Interviewer: A tryptophan sits on a strand in this site on the target, a putative pterin-4-alpha-carbinolamine dehydratase.

The target sequence is MSEQLTAEAINAALADLPDWKYLEGLVTVYKTSTAADALALIAAIGRIAEEQNHHPDLEWRYNRVFLRYVSHDAGGQVTQRDLAAAKAVSETTAGKGATAQPERYPAS

The starting 77-residue minibinder is DIISTFTALLARLRPEVFPDKYDPDKPLRIKMDMKRADGKKTLTTTVTMITHEGVSIYVITVIKDGKTITGTLERVQ

Co-folded model of the target and the binder:
């Protein structure tokens, strides 16, 4: 049984994950009010990564946090582990003043 | 825990300590690559800071040995 998901399966799953889009991985950008709030978000994401033993590509720019989940041990494809991580991050950020702007994640 | 120690060390690199250098066309970028080493004992994070003045690289190492957690922040470039 393959851990890899088809693009169709990924897009179907993304219907329930509006914070995220599919762009060579599951990607998003969270905007916070301050850089300190972005640091707190990075800490929360780090706790999720530690609990799941699955770490995103992460970039911090002032009050924005850029995230990309892929499974390198599955040839750089998106798997259920990436979907589970994205869901956990969305749940942790919900109602905490961060705004998901997945359209702002750079294509290149 | 490990993440609290990591966060305290990362906070020493906060972008707001460089507010006069923020330029929307050349934003401060802090890229992080977090890796576990030797099972679950060590969390190593390579932090690449990209500014208009160049690139600096730091390594944050957090080691949990039983109940003892130690952390270091070292500039490596």
């Amino acid at each position: 049984m393959s851990e890899q998901l088809t693009a169709e399966a990924i897009n179907a799953a993304l219907a329930d994950l509006p914070d995220w889009k599919y762009l060579e991985g599951l990607v998003t950008v969270y905007k916070t009010s301050t850089a300190a709030d972005a640091l707190a978000l990075i800490a929360a994401i780090g706790r999720i990564a530690e609990e799941q033993n699955h770490h995103p590509d992460l970039e911090w720019r002032y009050n924005r946090v850029f995230l990309r989940y892929v499974s390198h041990d599955a040839g750089g494809q998106v798997t259920q582990r990436d979907l589970a991580a994205a869901k956990a991050v969305s749940e942790t950020t919900a109602g905490k003043g961060a705004t998901a702007q997945p359209e702002r994640y750079p294509a290149s | 825990d490990i993440i609290s120690t990591f966060t305290a060390l990362l906070a020493r690199l906060r972008p707001e300590v460089f507010p006069d250098k923020y330029d929307p066309d050349k934003p401060l970028r802090i890229k992080m690559d977090m890796k576990r080493a030797d099972g679950k004992k060590t969390l190593t994070t390579t932090v690449t800071m990209i500014t208009h003045e160049g690139v600096s690289i730091y390594v944050i190492t957090v080691i949990k040995d039983g109940k003892t957690i130690t952390g270091t922040l070292e500039r490596v470039q």

How do they meet?

Designer: That tryptophan, W60, touches the binder's first helix and first strand. The helix also lies across target L39, A43 and R47, while the strand pairs with the target's backbone. All structures and binding effects here are computed, not measured.

Interviewer: The first candidate changes binder I to V at position 3, R to F at position 29 and I to V at position 30. Which way does binding move?

Designer: Predicted binding deteriorates sharply. In the helix, V3 keeps target A43 and R47 but loses G46 and E50. In the strand, F29 gives up a salt bridge to target E59, and V30 stops packing against W60. Any of these losses could contribute.

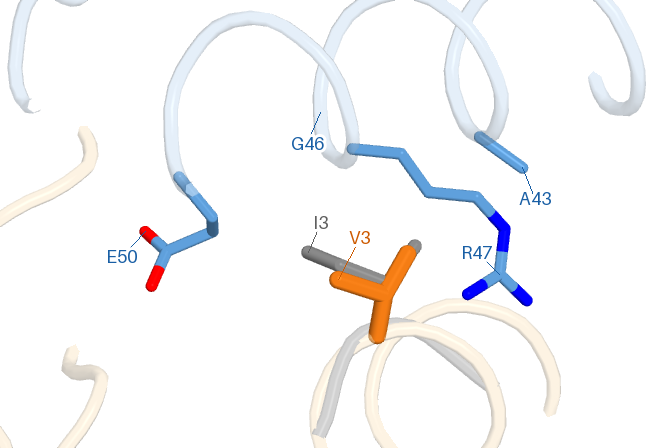
I to V at position 3 beside target A43, G46, R47 and E50, with the old side chain gray, the new orange and target residues blue. Here and below, any dashes link polar atoms that lie close in one sampled model; some don't hold up in repeat predictions, and the text doesn't count them.

Interviewer: Should S to Q at position 4, F to Y at position 6 and A to Y at position 11 raise affinity?

Designer: No, a large decrease is expected. Among these helix substitutions, Y11 gains packing against target L39 and position 6 still only grazes I42. Q4 loses serine's hydrogen bond to target R47, and binder R14 leaves W60, which may outweigh the gain.

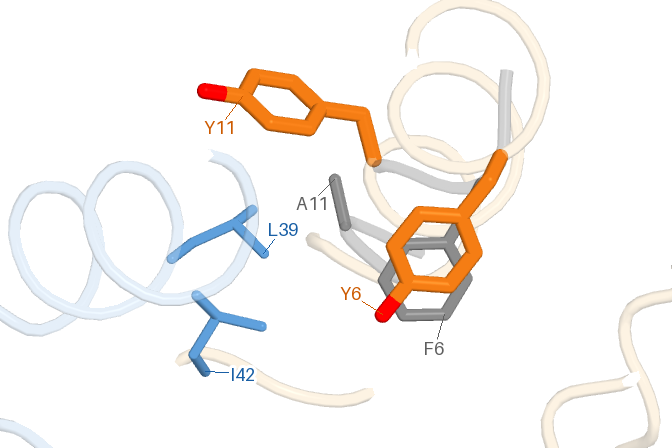
A to Y at position 11 and F to Y at position 6, with target L39 and I42.

Interviewer: Would L to Q at position 10, K to H at position 31 and M to L at position 32 help or hurt?

Designer: Hurt badly, the prediction says. Originally L10 touches target L39 and W60, K31 touches E59, and M32 pairs with L58. This candidate has no reliable placement, so I can only suspect that polar glutamine suits that hydrophobic patch poorly.

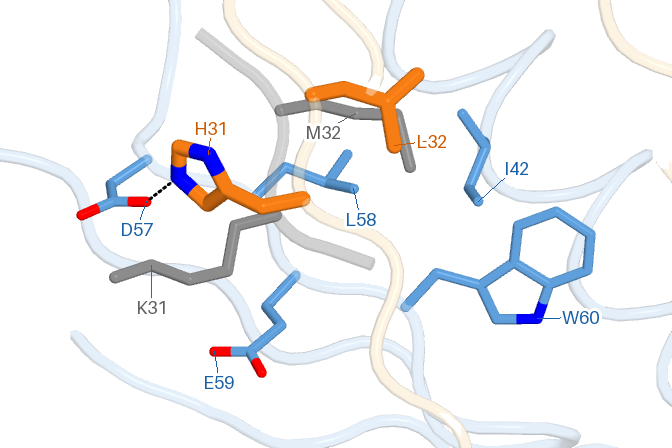
M to L at position 32 and K to H at position 31, with target I42 and D57 through W60.

Interviewer: How does binding respond to D to E at position 1, I to N at position 2 and T to S at position 7?

Designer: It is predicted to weaken. E1 keeps the salt bridge to target R47, but binder S4 loses its hydrogen bond there. S7, lacking threonine's methyl group, only skims target L39 and A43, possibly loosening the helix.

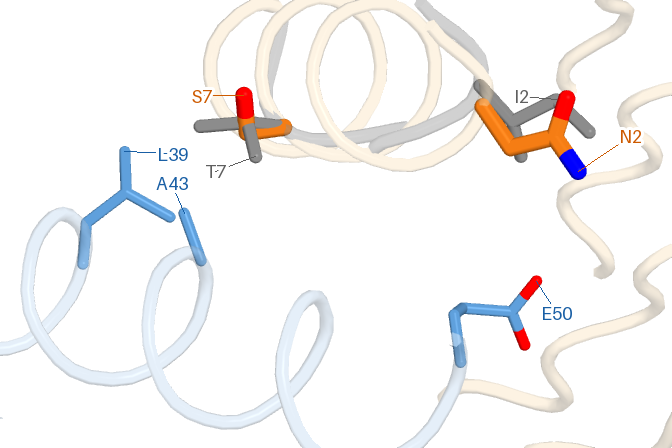
T to S at position 7 and I to N at position 2, with target L39, A43 and E50.

Interviewer: Is higher affinity expected from I to H at position 2, I to T at position 3 and L to I at position 10?

Designer: No, much lower affinity is expected. I10 keeps leucine's partners, but the smaller, polar T3 retains only target A43. Binder D1 and S4 both release R47, and new packing by binder F6 and F18 apparently cannot compensate.

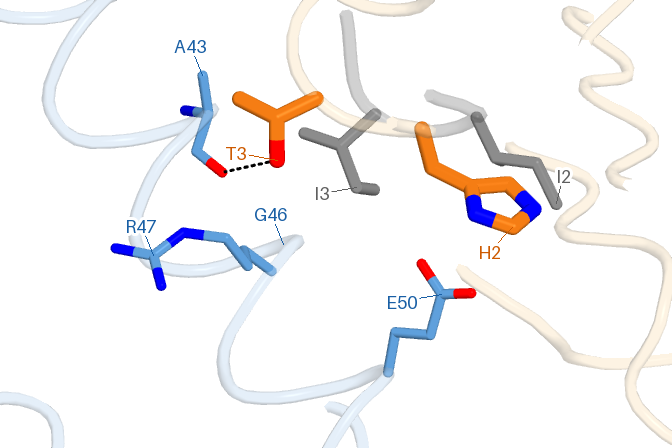
I to T at position 3 and I to H at position 2, with target A43, G46, R47 and E50.

Interviewer: Would R to E at position 12, P to R at position 27 and D to G at position 38 help or hurt?

Designer: They are predicted to help, and this becomes the baseline. Unlike proline, R27 reaches target E59 and R61, forming a salt bridge with E59 despite R61's nearby positive charge. The binder shifts and its strand pairs differently: L28 now bonds to the backbone of target W60, and I30 to L58. Removing proline may free the strand to do this, though E12 and G38, neither in steady contact, could contribute.

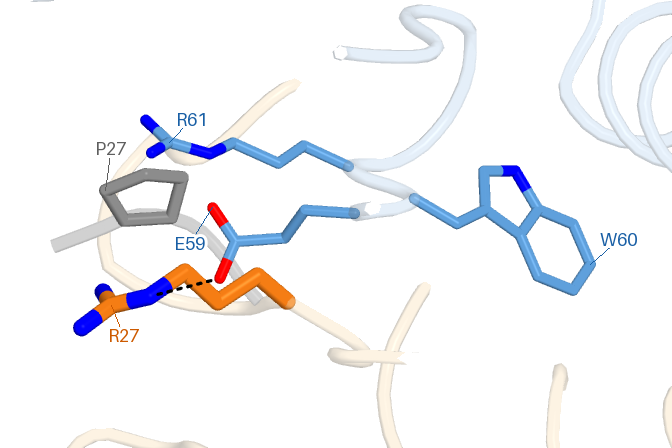
P to R at position 27 near target E59, W60 and R61, with the old binder laid onto the new pose.

Interviewer: Where does binding go with D to N at position 25, R to Y at position 27 and K to D at position 31?

Designer: Predicted binding stays about level, so the baseline stands. Y27 loses the salt bridge but still lies against target E59 and R61, without the like-charge pairing. D31 puts a negative charge near target D57, and loop residue N25 makes no lasting contact.

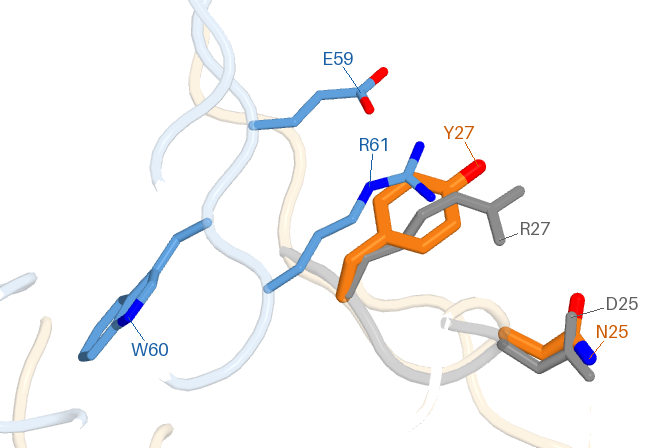
R to Y at position 27 and D to N at position 25, with target E59, W60 and R61.

Interviewer: Should I to A at position 3, R to L at position 14 and I to M at position 30 increase affinity?

Designer: No, a decrease is expected. M30 preserves the strand contacts, but A3 loses target A43 and G46, and L14 keeps W60 while losing A35. Thinner helix packing is a plausible cause.

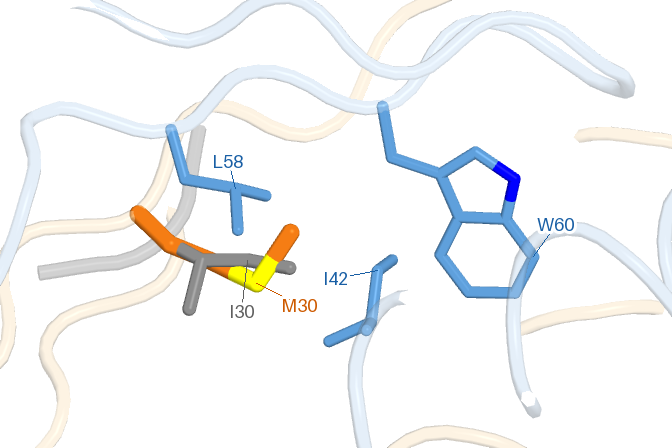
I to M at position 30, with target I42, L58 and W60.

Interviewer: Do I to S at position 2, I to V at position 3 and I to L at position 50 help or hurt?

Designer: They hurt modelled binding greatly. V3 again falls short of target G46, while binder positions 2 and 50 lose faint contacts with target E50 and E59, respectively. Such small changes don't fully explain the drop.

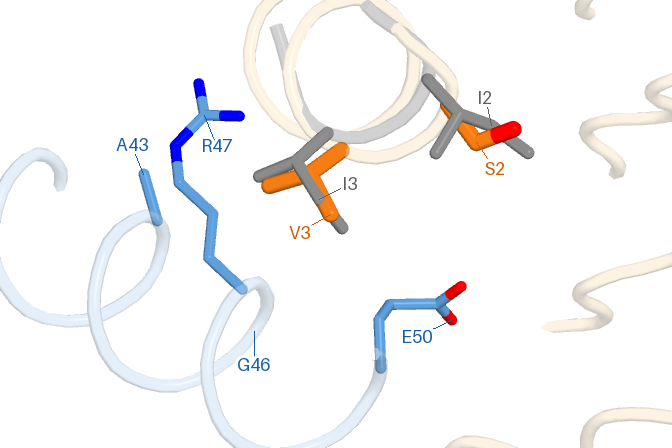
I to V at position 3 and I to S at position 2, with target A43, G46, R47 and E50.

Interviewer: What happens with F to K at position 6, I to W at position 30 and M to A at position 32?

Designer: Computed binding deteriorates severely, and no dependable pose emerges. In the baseline, I30 fits against target L58 and W60, M32 touches H55, and F6 brushes I42. Tryptophan may be too bulky, or lysine unwelcome near I42, but neither is tested alone.

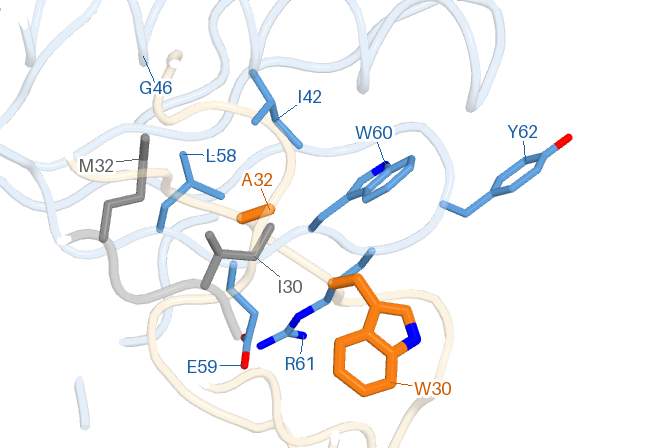
I to W at position 30 and M to A at position 32, laid onto the earlier pose, with target I42, G46 and L58 through Y62.

Interviewer: Would affinity rise with I to D at position 3, T to V at position 7 and F to I at position 18?

Designer: No, a steep fall is expected. D3 loses target A43 and G46 and brings negative charge near E50, probably causing repulsion. The binder's polar links to R47 also disappear. V7 keeps threonine's contacts, but loop residue I18 loses target R61 and Y62.

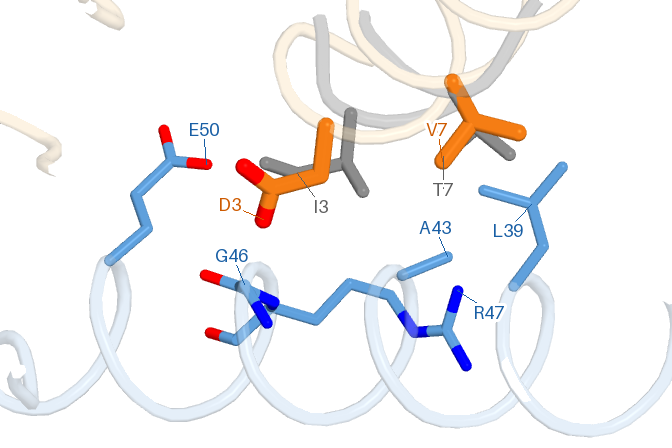
I to D at position 3 and T to V at position 7, with target L39, A43, G46, R47 and E50.

Interviewer: Would R to Y at position 27, R to N at position 29 and R to Q at position 36 help or hurt?

Designer: Neither, really, by prediction, so the baseline stays. Y27 keeps its packing, and N29 replaces a salt bridge to target E59 with a hydrogen bond. Q36 loses hydrogen bonds to target N53 and the E50 backbone. These strand arginines seem replaceable, at least in this combination.

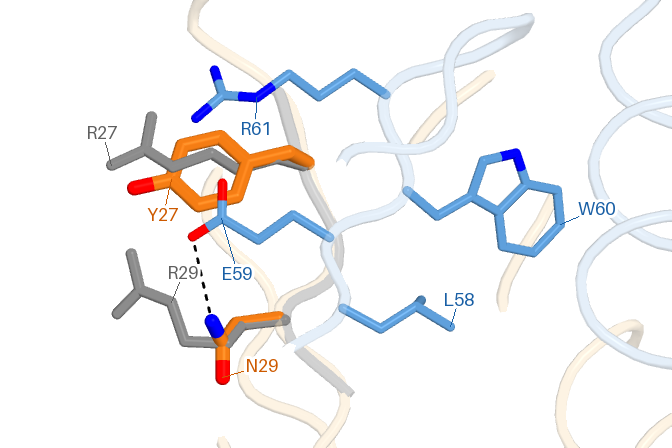
R to Y at position 27 and R to N at position 29, with target L58 through R61.

Interviewer: Which way does binding go with F to W at position 18, P to F at position 19 and I to V at position 30?

Designer: No clear change is predicted, and these aren't kept. W18 leaves target W60, R61 and Y62, but F19 takes over those contacts, suggesting that a neighboring ring can stand in. V30 keeps its backbone bond to target L58 while losing W60.

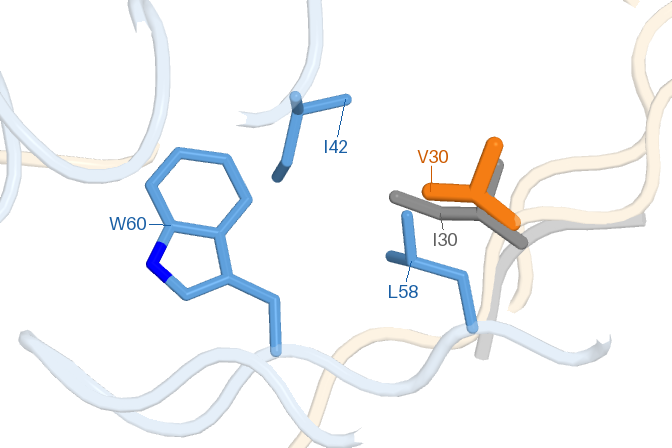
I to V at position 30, with target I42, L58 and W60.

Interviewer: Is an affinity gain expected from D to T at position 1, R to Y at position 36 and K to G at position 41?

Designer: No, a large loss is expected, and the binder's placement becomes uncertain. The substitutions remove side chains that form salt bridges, D1 with target R47 and K41 with target E50, along with the hydrogen-bonding R36. Together these may help orient the binder.

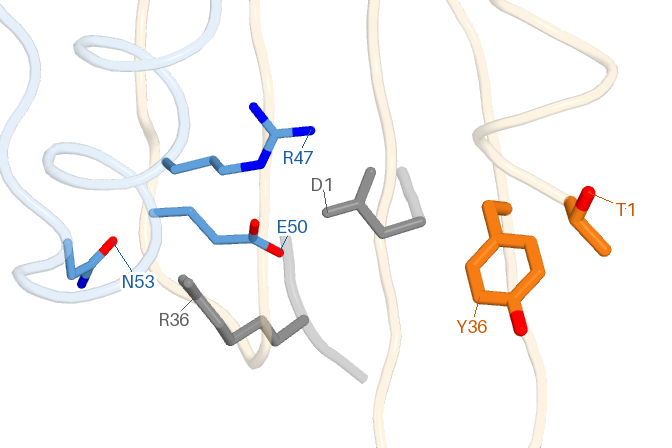
R to Y at position 36 and D to T at position 1, laid onto the earlier pose, with target R47, E50 and N53.

Interviewer: Do A to E at position 11, I to T at position 30 and R to K at position 36 help or hurt?

Designer: They are predicted to hurt a great deal. T30 loses the backbone bond to target L58 and the packing against W60. K36 merely grazes target N53, and E11 sets a charge against hydrophobic L39. Weaker strand pairing could be part of the cost.

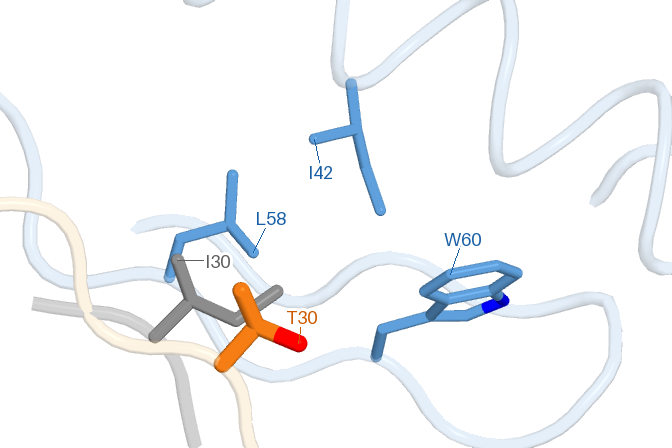
I to T at position 30, with target I42, L58 and W60.

Interviewer: How does binding change with R to E at position 14, K to R at position 26 and R to Y at position 27?

Designer: Predicted binding improves, making this the baseline. E14 keeps target W60 but loses A35, and R26, like lysine, only brushes R61. Y27 keeps its packing while shedding both the E59 salt bridge and the positive charge beside R61. That might ease repulsion, but earlier candidates with Y27 come out level, so the contacts don't settle the cause.

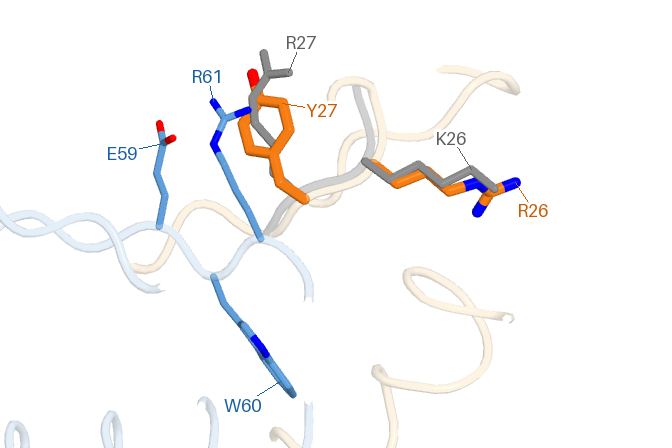
R to Y at position 27 and K to R at position 26, with target E59, W60 and R61.

Interviewer: Which design is best overall?

Designer: This baseline, predicted to bind far better than the start. It carries E12, E14, R26, Y27 and G38.

Its sequence is DIISTFTALLAELEPEVFPDKYDPDRYLRIKMDMKRAGGKKTLTTTVTMITHEGVSIYVITVIKDGKTITGTLERVQ

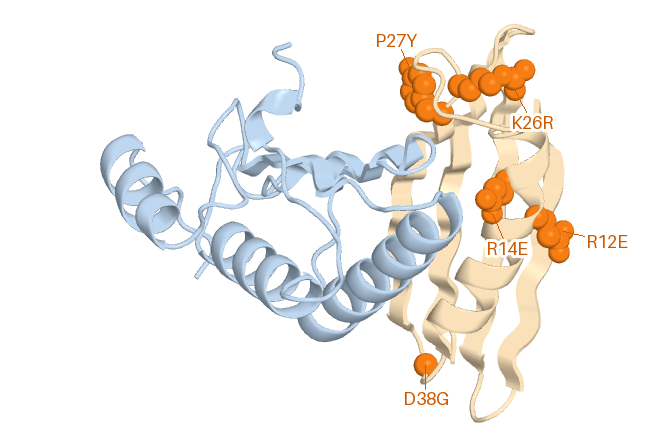
The final complex, with the target pale blue, the binder pale orange and side chains that differ from the start as orange spheres.

Interviewer: So what does this target want from a binder?

Designer: The predictions favor a helix with isoleucine at position 3 against target A43, G46 and R47, and with D1 and S4 as polar partners for R47. Binder T7 and L10 supply nonpolar surface over target L39. They also favor a strand without proline at position 27, whose hydrophobic L28 and I30 pair with the backbones of target W60 and L58. Binder rings F18, Y22 and Y27 cover the target from E59 to Y62.

Because substitutions come in groups, the warnings are inferences. Every candidate with a smaller or polar residue at position 3 is predicted to bind worse. At position 30, valine can be tolerated, but threonine and tryptophan accompany large predicted losses. The predictions also argue against making position 10 polar, or stripping the charged partners of target R47 and E50 together.